The target is a bacterial DUF86 domain-containing protein.

Target sequence (residues named without a prefix): MKDRYIFIAAALESIELIQSYIEGYDLTGFLADRKTQDAVIRNLEIIGQALKDFGIETLLAEQPNMPWREIAGMRNVLAHEYLGVDSVMVWETVQTHLDTLQQALETIMEQPNL

Starting antibody Fv (heavy chain H: and light chain L:, each numbered sequentially): VH: QVQLQESGPGLVKPSETLSLTCTVSGGSISSGGYYWGWIRQPPGKGLEWIGSIYSGGFTNYNPSLKSRVTISVDTSKNQFSLKMNSMTAADTAVYYCARDNLESYDDDGDYLNNADDYWGQGTLVTVSS VL: QSALTQPPSVSGAPGQRVAISCTGSSANLGDGYRVHWYQQLPRTAPKLLIYGNNNRASGVPDRFSGSQSGTSASLVITGLQPEDEADYFCQSGGNIFIPEVFGTGTKVTVL

The predicted pose of the binder on its target:
């Protein structure tokens, strides 16, 4: 039962890492720093995989108003093996959506549905 | 099936705020899996996406408009709304509401992008003194 | 962010084949996206015609077909009919991370 929550904890840890990596940045600074861009993208991929490993159907049952399928697949939209990375979209995703995702996952950790 | 209907003023003065409402029938906004969007079309021109909202309040906006746009949901009335501040003559257009359905997946079965499968009839908004 | 590029107009006689291109970049049309097509008859709202590159929406005749390759997509109308005279728009993007992007539109004229 609680073993599945290691994936939510992993996703939350990656969110905190992204927040730390971009601290003090604006878009111009982010676009100029390829190392930070790569670190953020790696953690977005970790988040997506952790949500898949936890179980998308369970996430939908617990928080039906979150677009869990899109969040779990965001790496596929933001970063492509041969097409490269849309760094502006990565920045916008982090600035616009990451806090909401964090709150939803924290809620799941605080009130697990047994 | 699902039907959408725009309502609101047809005339807005420059610098004022546009407020439109889309009423949904034949389905529920509070059901998951759908986005509810606003799209506009200046007379004789192409389509411009304004923004969309997932039923729980998760929003996405056109970057060129997002500083002056707010989309919201009222589940008790089965409605979603558009507010757009600081209207100018360039904002004169037919405004459509639409349902955006999750229909595209990659080869691994991961979700990619939506199609607007139901549209309202549109309402002309003219910005004029 | 940029609109997808379509020819402003194409024309054909009844029964002919017309094709409408939709061209983007890797950022807004490519391996990570599917293309949707909308038909807008005169003085009406747009209507979904093709979704997911090549799937016809309910009630759409099989003379309409779509495809995608690289950063381009195509809508093909075979057996052109007078009622096909309309504006046609492609669309990509449209998830919580990526804005919806419409094409510039193509007017199909039946001669």
């Amino acid at each position: 039962m609680k073993d599945r929550y290691i994936f939510i904890a992993a996703a939350l840890e990656s969110i905190e890492l992204i927040q730390s990596y971009i601290e003090g940045y604006d878009l111009t600074g982010f676009l100029a720093d390829r190392k930070t861009q790569d670190a953020v993208i790696r953690n977005l991929e970790i988040i997506g995989q952790a949500l898949k490993d936890f179980g998308i159907e369970t996430l939908l049952a617990e928080q039906p108003n979150m677009p869990w399928r899109e969040i779990a697949g965001m790496r596929n939209v933001l970063a492509h093996e041969y097409l490269g990375v849309d760094s502006v979209m990565v920045w916008e995703t982090v600035q616009t959506h990451l806090d909401t995702l964090q709150q939803a996952l924290e809620t799941i950790m605080e009130q697990p549905n047994l | 099936q699902v039907q959408l209907q725009e309502s609101g003023p047809g005339l807005v003065k420059p610098s004022e705020t546009l407020s439109l409402t889309c009423t949904v029938s034949g389905g529920s906004i509070s059901s998951g899996g759908y986005y509810w969007g606003w799209i506009r079309q200046p007379p004789g021109k192409g389509l411009e996406w304004i923004g969309s909202i997932y039923s729980g309040g998760f929003t996405n906006y056109n970057p060129s408009l997002k500083s002056r746009v707010t989309i919201s949901v009222d589940t008790s009335k089965n409605q979603f709304s558009l507010k757009m501040n600081s209207m100018t003559a360039a904002d004169t257009a037919v405004y459509y509401c639409a349902r955006d359905n999750l229909e595209s997946y990659d080869d691994d079965g991961d979700y990619l992008n939506n199609a607007d499968d139901y549209w309202g009839q549109g309402t002309l908004v003219t910005v004029s003194s | 962010q940029s609109a997808l590029t379509q020819p402003p107009s194409v024309s054909g006689a009844p029964g002919q084949r017309v094709a409408i291109s939709c061209t983007g970049s890797s950022a807004n049309l490519g391996d990570g996206y599917r293309v949707h097509w909308y038909q807008q008859l005169p003085r009406t709202a747009p209507k979904l015609l093709i979704y997911g590159n090549n799937n016809r929406a309910s009630g759409v005749p099989d003379r309409f077909s779509g495809s995608q390759s690289g950063t381009s997509a195509s809508l093909v109308i075979t057996g052109l009919q007078p009622e096909d005279e309309a504006d046609y728009f492609c669309q990509s993007g449209g998830n919580i991370f990526i804005p919806e992007v419409f094409g510039t539109g193509t007017k199909v004229t039946v001669l």

All structures and binding changes described here are a computational model's predictions, not experimental observations.

## Mutant 1: L:D31Y/L:F97K

In the starting design, the first reference, L:Asp31 grazed Leu83, while L:Phe97 sat against Glu70, Ile71, Met74, Thr93 and His97. Computed binding went down with this pair. No reliable pose emerged to explain why, though a charged lysine plausibly suits that partly hydrophobic patch poorly.

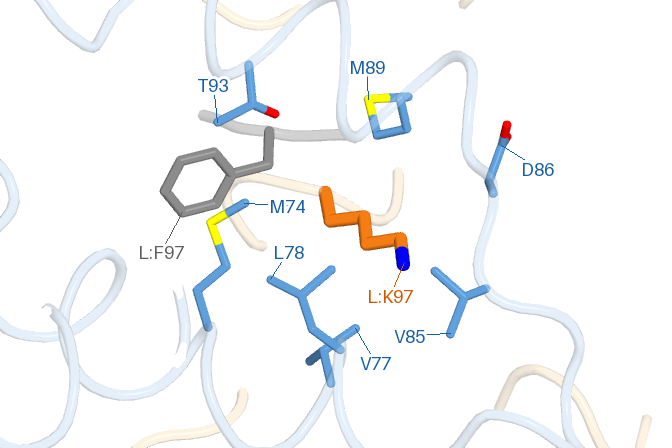
L:F97K near Met74, Val77 and Leu78, with the old side chain gray, the new one orange and target residues blue. These views use one predicted model apiece and draw its polar contacts as dashes; the description keeps to bonds found in a majority of the models.

## Mutant 2: L:N95F/L:I96L

In CDR-L3, L:Asn95 lightly touched Glu70 and Val77. L:Ile96 rested on Pro67 and Glu70, with backbone hydrogen bonds to Glu70 and His97. Predicted binding was about unchanged, and the reference stayed. L:Phe95 pressed against Glu70 and Val77, and L:Leu96 reached Ile71 and Met74, but L:Phe97 left Ile71 and His97, so gains and losses may have cancelled.

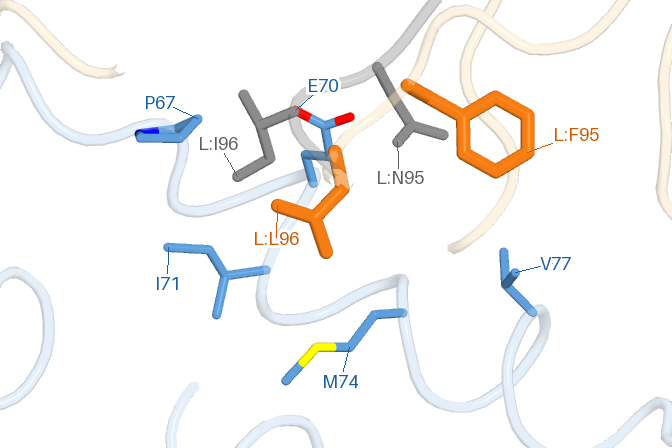
L:N95F/L:I96L beside Glu70, Ile71, Met74 and Val77.

## Mutant 3: H:F58L/H:D110N

H:Phe58 in CDR-H2 covered Met66, Pro67, His97 and Thr100. H:Asp110 in CDR-H3 formed a salt bridge with Lys52 and a hydrogen bond to Asn76. Computed binding held roughly steady, and neither mutation was kept. The leucine retained all but the Met66 contact and the asparagine hydrogen-bonded to Lys52, apparently adequate substitutes.

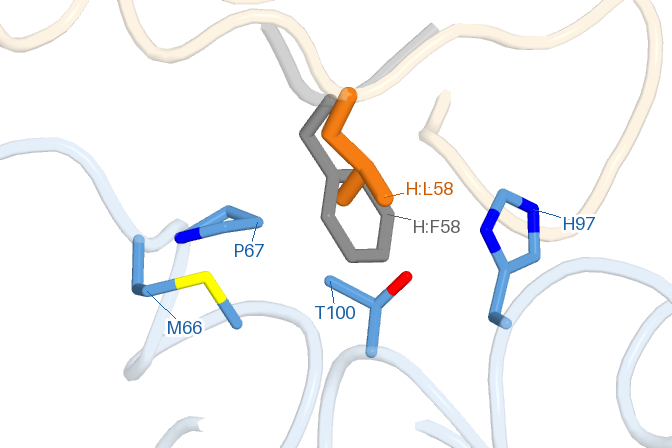
H:F58L with Met66, Pro67, His97 and Thr100.

## Mutant 4: H:N114R/L:I96L

H:Asn114 in CDR-H3 only brushed Glu70, while L:Ile96 engaged Pro67, Glu70 and His97. The modelled interface improved greatly, and this mutant became the reference.

H:Arg114 formed a salt bridge with Glu70. L:Leu96 nestled against Glu70, Ile71 and Met74, with backbone hydrogen bonds to Glu70 and Thr93. A long, positive side chain reaching an acidic one is an attractive explanation, but neither mutation was tested alone.

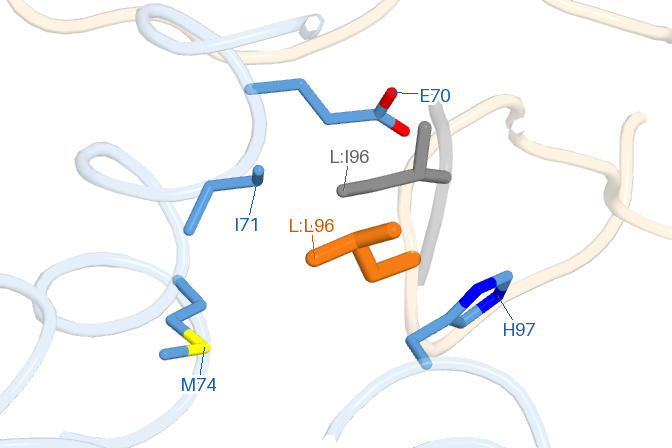
L:I96L near Glu70, Ile71, Met74 and His97, with the old binder laid onto the new pose.

## Mutant 5: H:Y111F/L:F97L

H:Tyr111 in CDR-H3 leaned on Arg69 and Glu70, and L:Phe97 now sat among Leu44, Met74, Val77, Leu78, Val90 and Thr93. The pair gave a predicted gain and was carried forward. H:Phe111 kept Glu70, while L:Leu97 kept Met74, Val77, Leu78 and Thr93. Leucine may fit this hydrophobic patch more comfortably, though the contacts alone do not explain the gain.

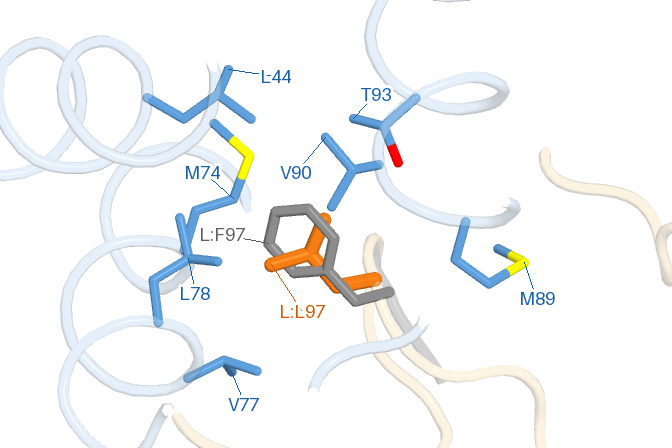
L:F97L among Leu44, Met74, Val77, Leu78 and Thr93.

## Mutant 6: L:G94E/L:N95F

Both CDR-L3 residues skimmed Glu70, and L:Asn95 also grazed Val77. This mutant was a far poorer predicted binder. L:Glu94 found no lasting partner, and L:Phe95 spread across Glu70, Gly73, Met74 and Val77, while H:Phe111 lost Glu70 and L:Leu97 lost Val77. Since L:N95F was tolerated in mutant 2, negative charge near Glu70 or the loss of glycine's flexibility may have mattered, although the background also differed.

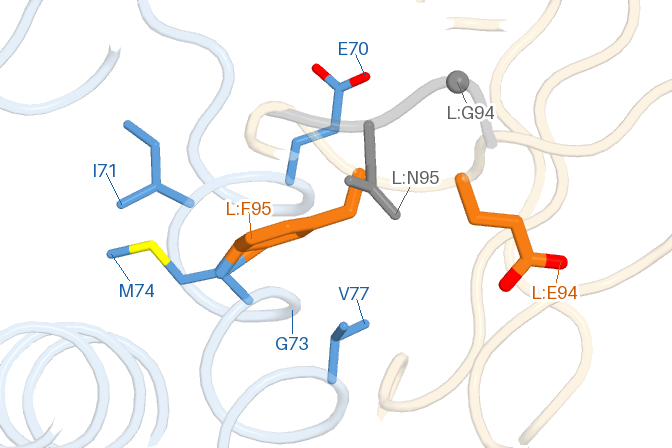
L:G94E/L:N95F near Glu70, Gly73, Met74 and Val77.

## Mutant 7: H:N101D

H:Asn101 in CDR-H3 had no persistent contact with the target. Computed binding went up, making this the new reference. The aspartate had no steady contact either, but H:Asp110 gained a backbone hydrogen bond to Asn76, and L:Ile98 reached Glu81 and Gly84. The effect was probably indirect, perhaps through loop shape.

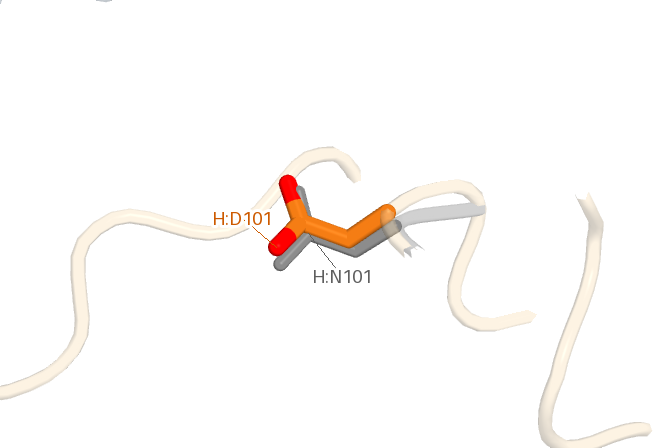
H:N101D, with no target residue close enough to draw.

## Mutant 8: L:G32S/L:N95S

L:Gly32 in CDR-L1 brushed His80 and Glu81, while L:Asn95 now lay against Val77 and hydrogen-bonded to Glu81. A large predicted loss followed. L:Ser32 bonded to Glu81, but the shorter L:Ser95 only grazed Val77, and heavy-chain hydrogen bonds to Glu70 and Asn76 disappeared. The new bonds seemingly could not offset that wider disturbance.

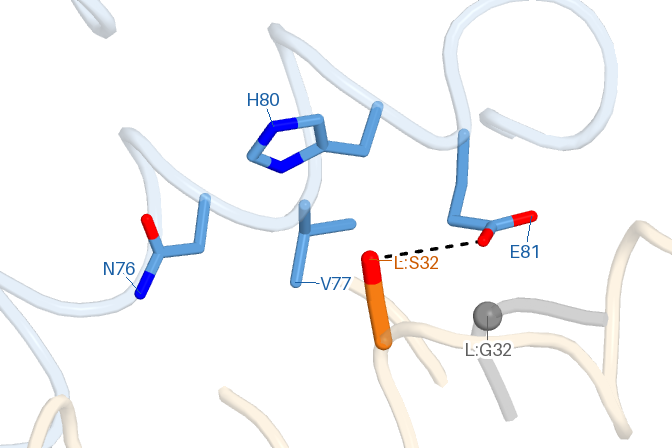
L:G32S near Asn76, Val77, His80 and Glu81.

## Mutant 9: L:L96P

L:Leu96 contacted Glu70, Ile71 and Met74, with backbone hydrogen bonds to Glu70 and Thr93. With proline, the modelled interface deteriorated sharply. The Thr93 bond survived, but the Glu70 bond and the Ile71 and Met74 contacts did not. Proline lacks both a backbone NH and leucine's reach, which likely explains this.

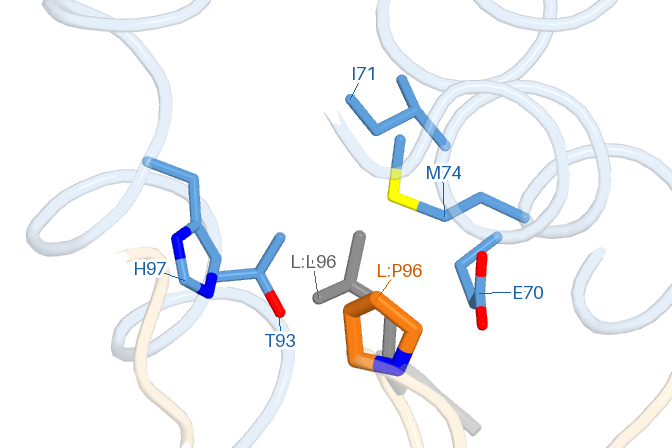
L:L96P beside Glu70, Ile71, Met74 and Thr93.

## Mutant 10: H:L112V

H:Leu112 in CDR-H3 rested against His80. By the model, the valine version was less likely to bind. It made no stable target contact, and H:Arg114 came close to the similarly charged Arg69. Valine was probably too short to reach His80.

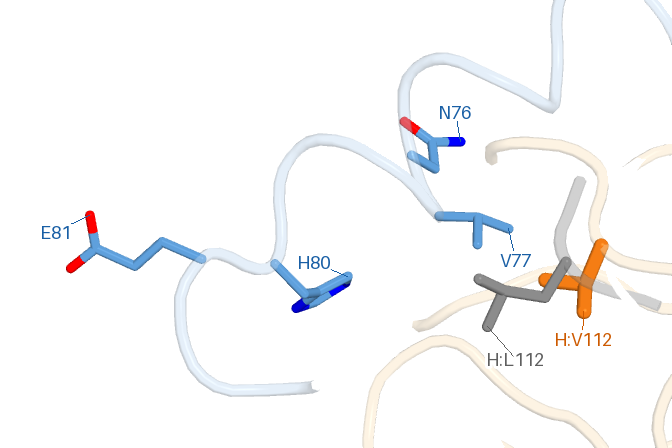
H:L112V near Asn76, Val77, His80 and Glu81.

## Mutant 11: H:Y54S/H:F58L

These CDR-H2 aromatics shared Met66 and Pro67, with H:Tyr54 also touching Asn65 and H:Phe58 reaching Ile71 and His97. Computed binding went down steeply. H:Ser54 had no lasting contact, and H:Leu58 kept only Pro67. H:F58L was tolerated in mutant 3, which casts suspicion on losing the tyrosine ring, although that was a different background.

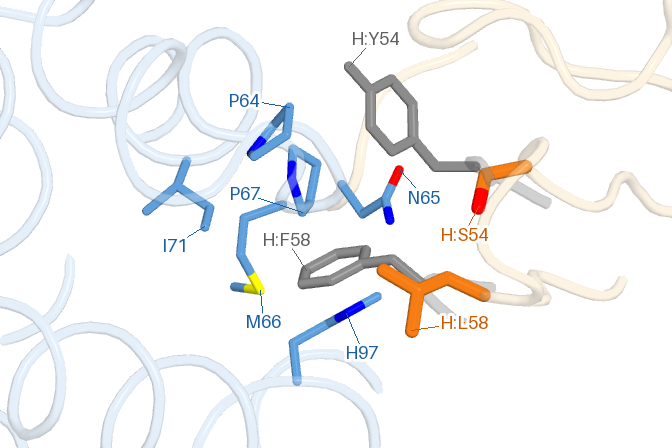
H:Y54S/H:F58L with Asn65, Met66, Pro67, Ile71 and His97.

## Mutant 12: L:L97V/L:P99F

In CDR-L3, L:Leu97 lay among Met74, Val77, Leu78, Val85 and Thr93, and L:Pro99 met Met89. The model rated this mutant much less likely to bind. L:Phe99 still contacted Met89, but L:Val97 merely skimmed Met89 and Thr93. Vacating the hydrophobic patch, losing proline's rigidity, or both could be responsible.

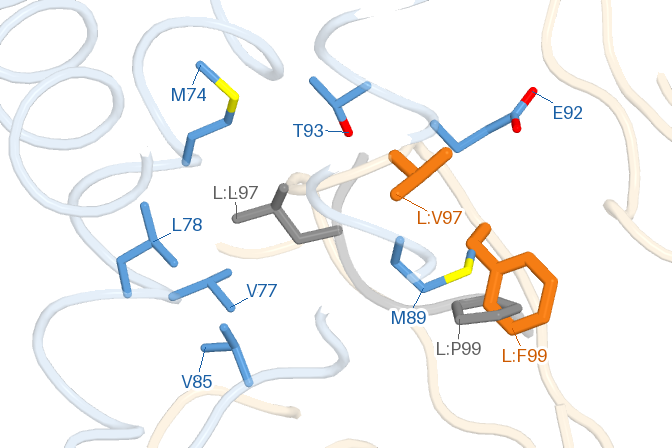
L:L97V/L:P99F near Met74, Leu78, Met89 and Thr93.

## Mutant 13: H:F111Y/H:L112V

H:Phe111 covered Glu70 and Gly73 and made a backbone hydrogen bond to Asn76, while H:Leu112 touched His80. The result was a predicted loss. H:Tyr111 met Arg69 and hydrogen-bonded to Glu70, H:Tyr35 lost its own Glu70 bond, and H:Val112 only grazed Asn76. H:L112V was already unfavorable alone, so the added hydroxyl need not be at fault.

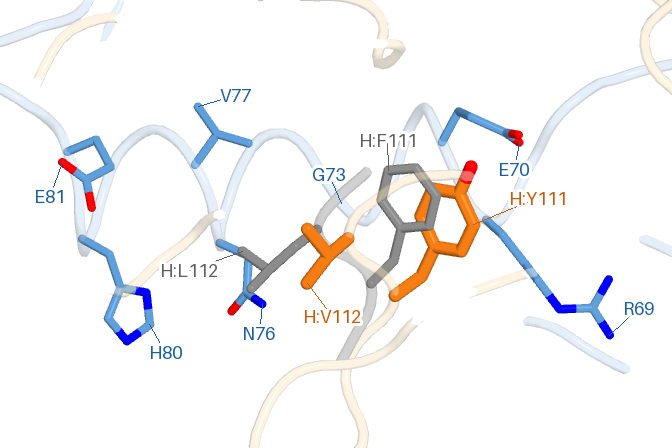
H:F111Y/H:L112V with Arg69, Glu70, Asn76 and His80.

## Mutant 14: H:E103K/H:R114F

In CDR-H3, H:Glu103 formed a salt bridge with Arg69, as H:Arg114 did with Glu70. Replacing them produced a poorer predicted binder. H:Lys103 found no steady partner, and H:Phe114 lay against Glu70 without balancing its charge. The broken charge pairs are the likely cause, though hydrogen bonds to Asn76 were lost too.

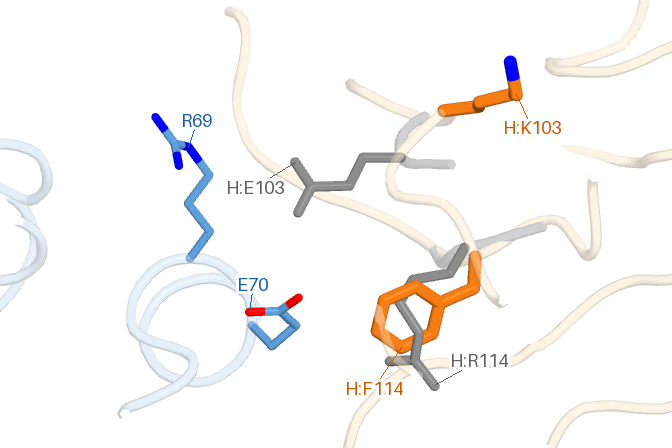
H:E103K/H:R114F near Arg69 and Glu70.

## What this target wants

The best predicted binder was mutant 7, carrying H:N101D/H:Y111F/H:N114R/L:I96L/L:F97L. Its computed binding was far above that of the start, and its interface was confidently modelled.

Final sequence: VH: QVQLQESGPGLVKPSETLSLTCTVSGGSISSGGYYWGWIRQPPGKGLEWIGSIYSGGFTNYNPSLKSRVTISVDTSKNQFSLKMNSMTAADTAVYYCARDDLESYDDDGDFLNRADDYWGQGTLVTVSS VL: QSALTQPPSVSGAPGQRVAISCTGSSANLGDGYRVHWYQQLPRTAPKLLIYGNNNRASGVPDRFSGSQSGTSASLVITGLQPEDEADYFCQSGGNLLIPEVFGTGTKVTVL

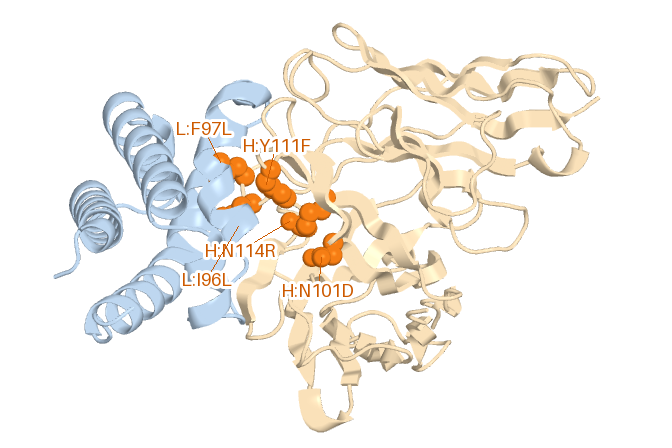
The final complex, with the target pale blue, the binder pale orange and side chains that differ from the start as orange spheres.

The predictions favor leucines at L:96 and L:97 against the hydrophobic surface of Ile71, Met74, Val77 and Leu78, with the L:96 backbone free to bond to Glu70. They also favor keeping H:Tyr54 and H:Phe58 over Met66 and Pro67, and leucine's reach at H:112 for His80. Phenylalanine at H:111 fits over Glu70 and Gly73, though its advantage over tyrosine was never isolated.

Around these contacts, the favored design pairs opposite charges: H:Arg114 with Glu70, H:Glu103 with Arg69 and, seemingly less critically, H:Asp110 with Lys52. L:Asn95 adds a hydrogen bond to Glu81, and H:Asp101 appears to help indirectly.

The predictions argue against proline at L:96 and valine at H:112. On the less direct evidence of paired mutations, they also discourage lysine or valine at L:97, glutamate at L:94, serines at L:32 and L:95 together, and stripping out both CDR-H2 aromatics or both salt bridges to Arg69 and Glu70.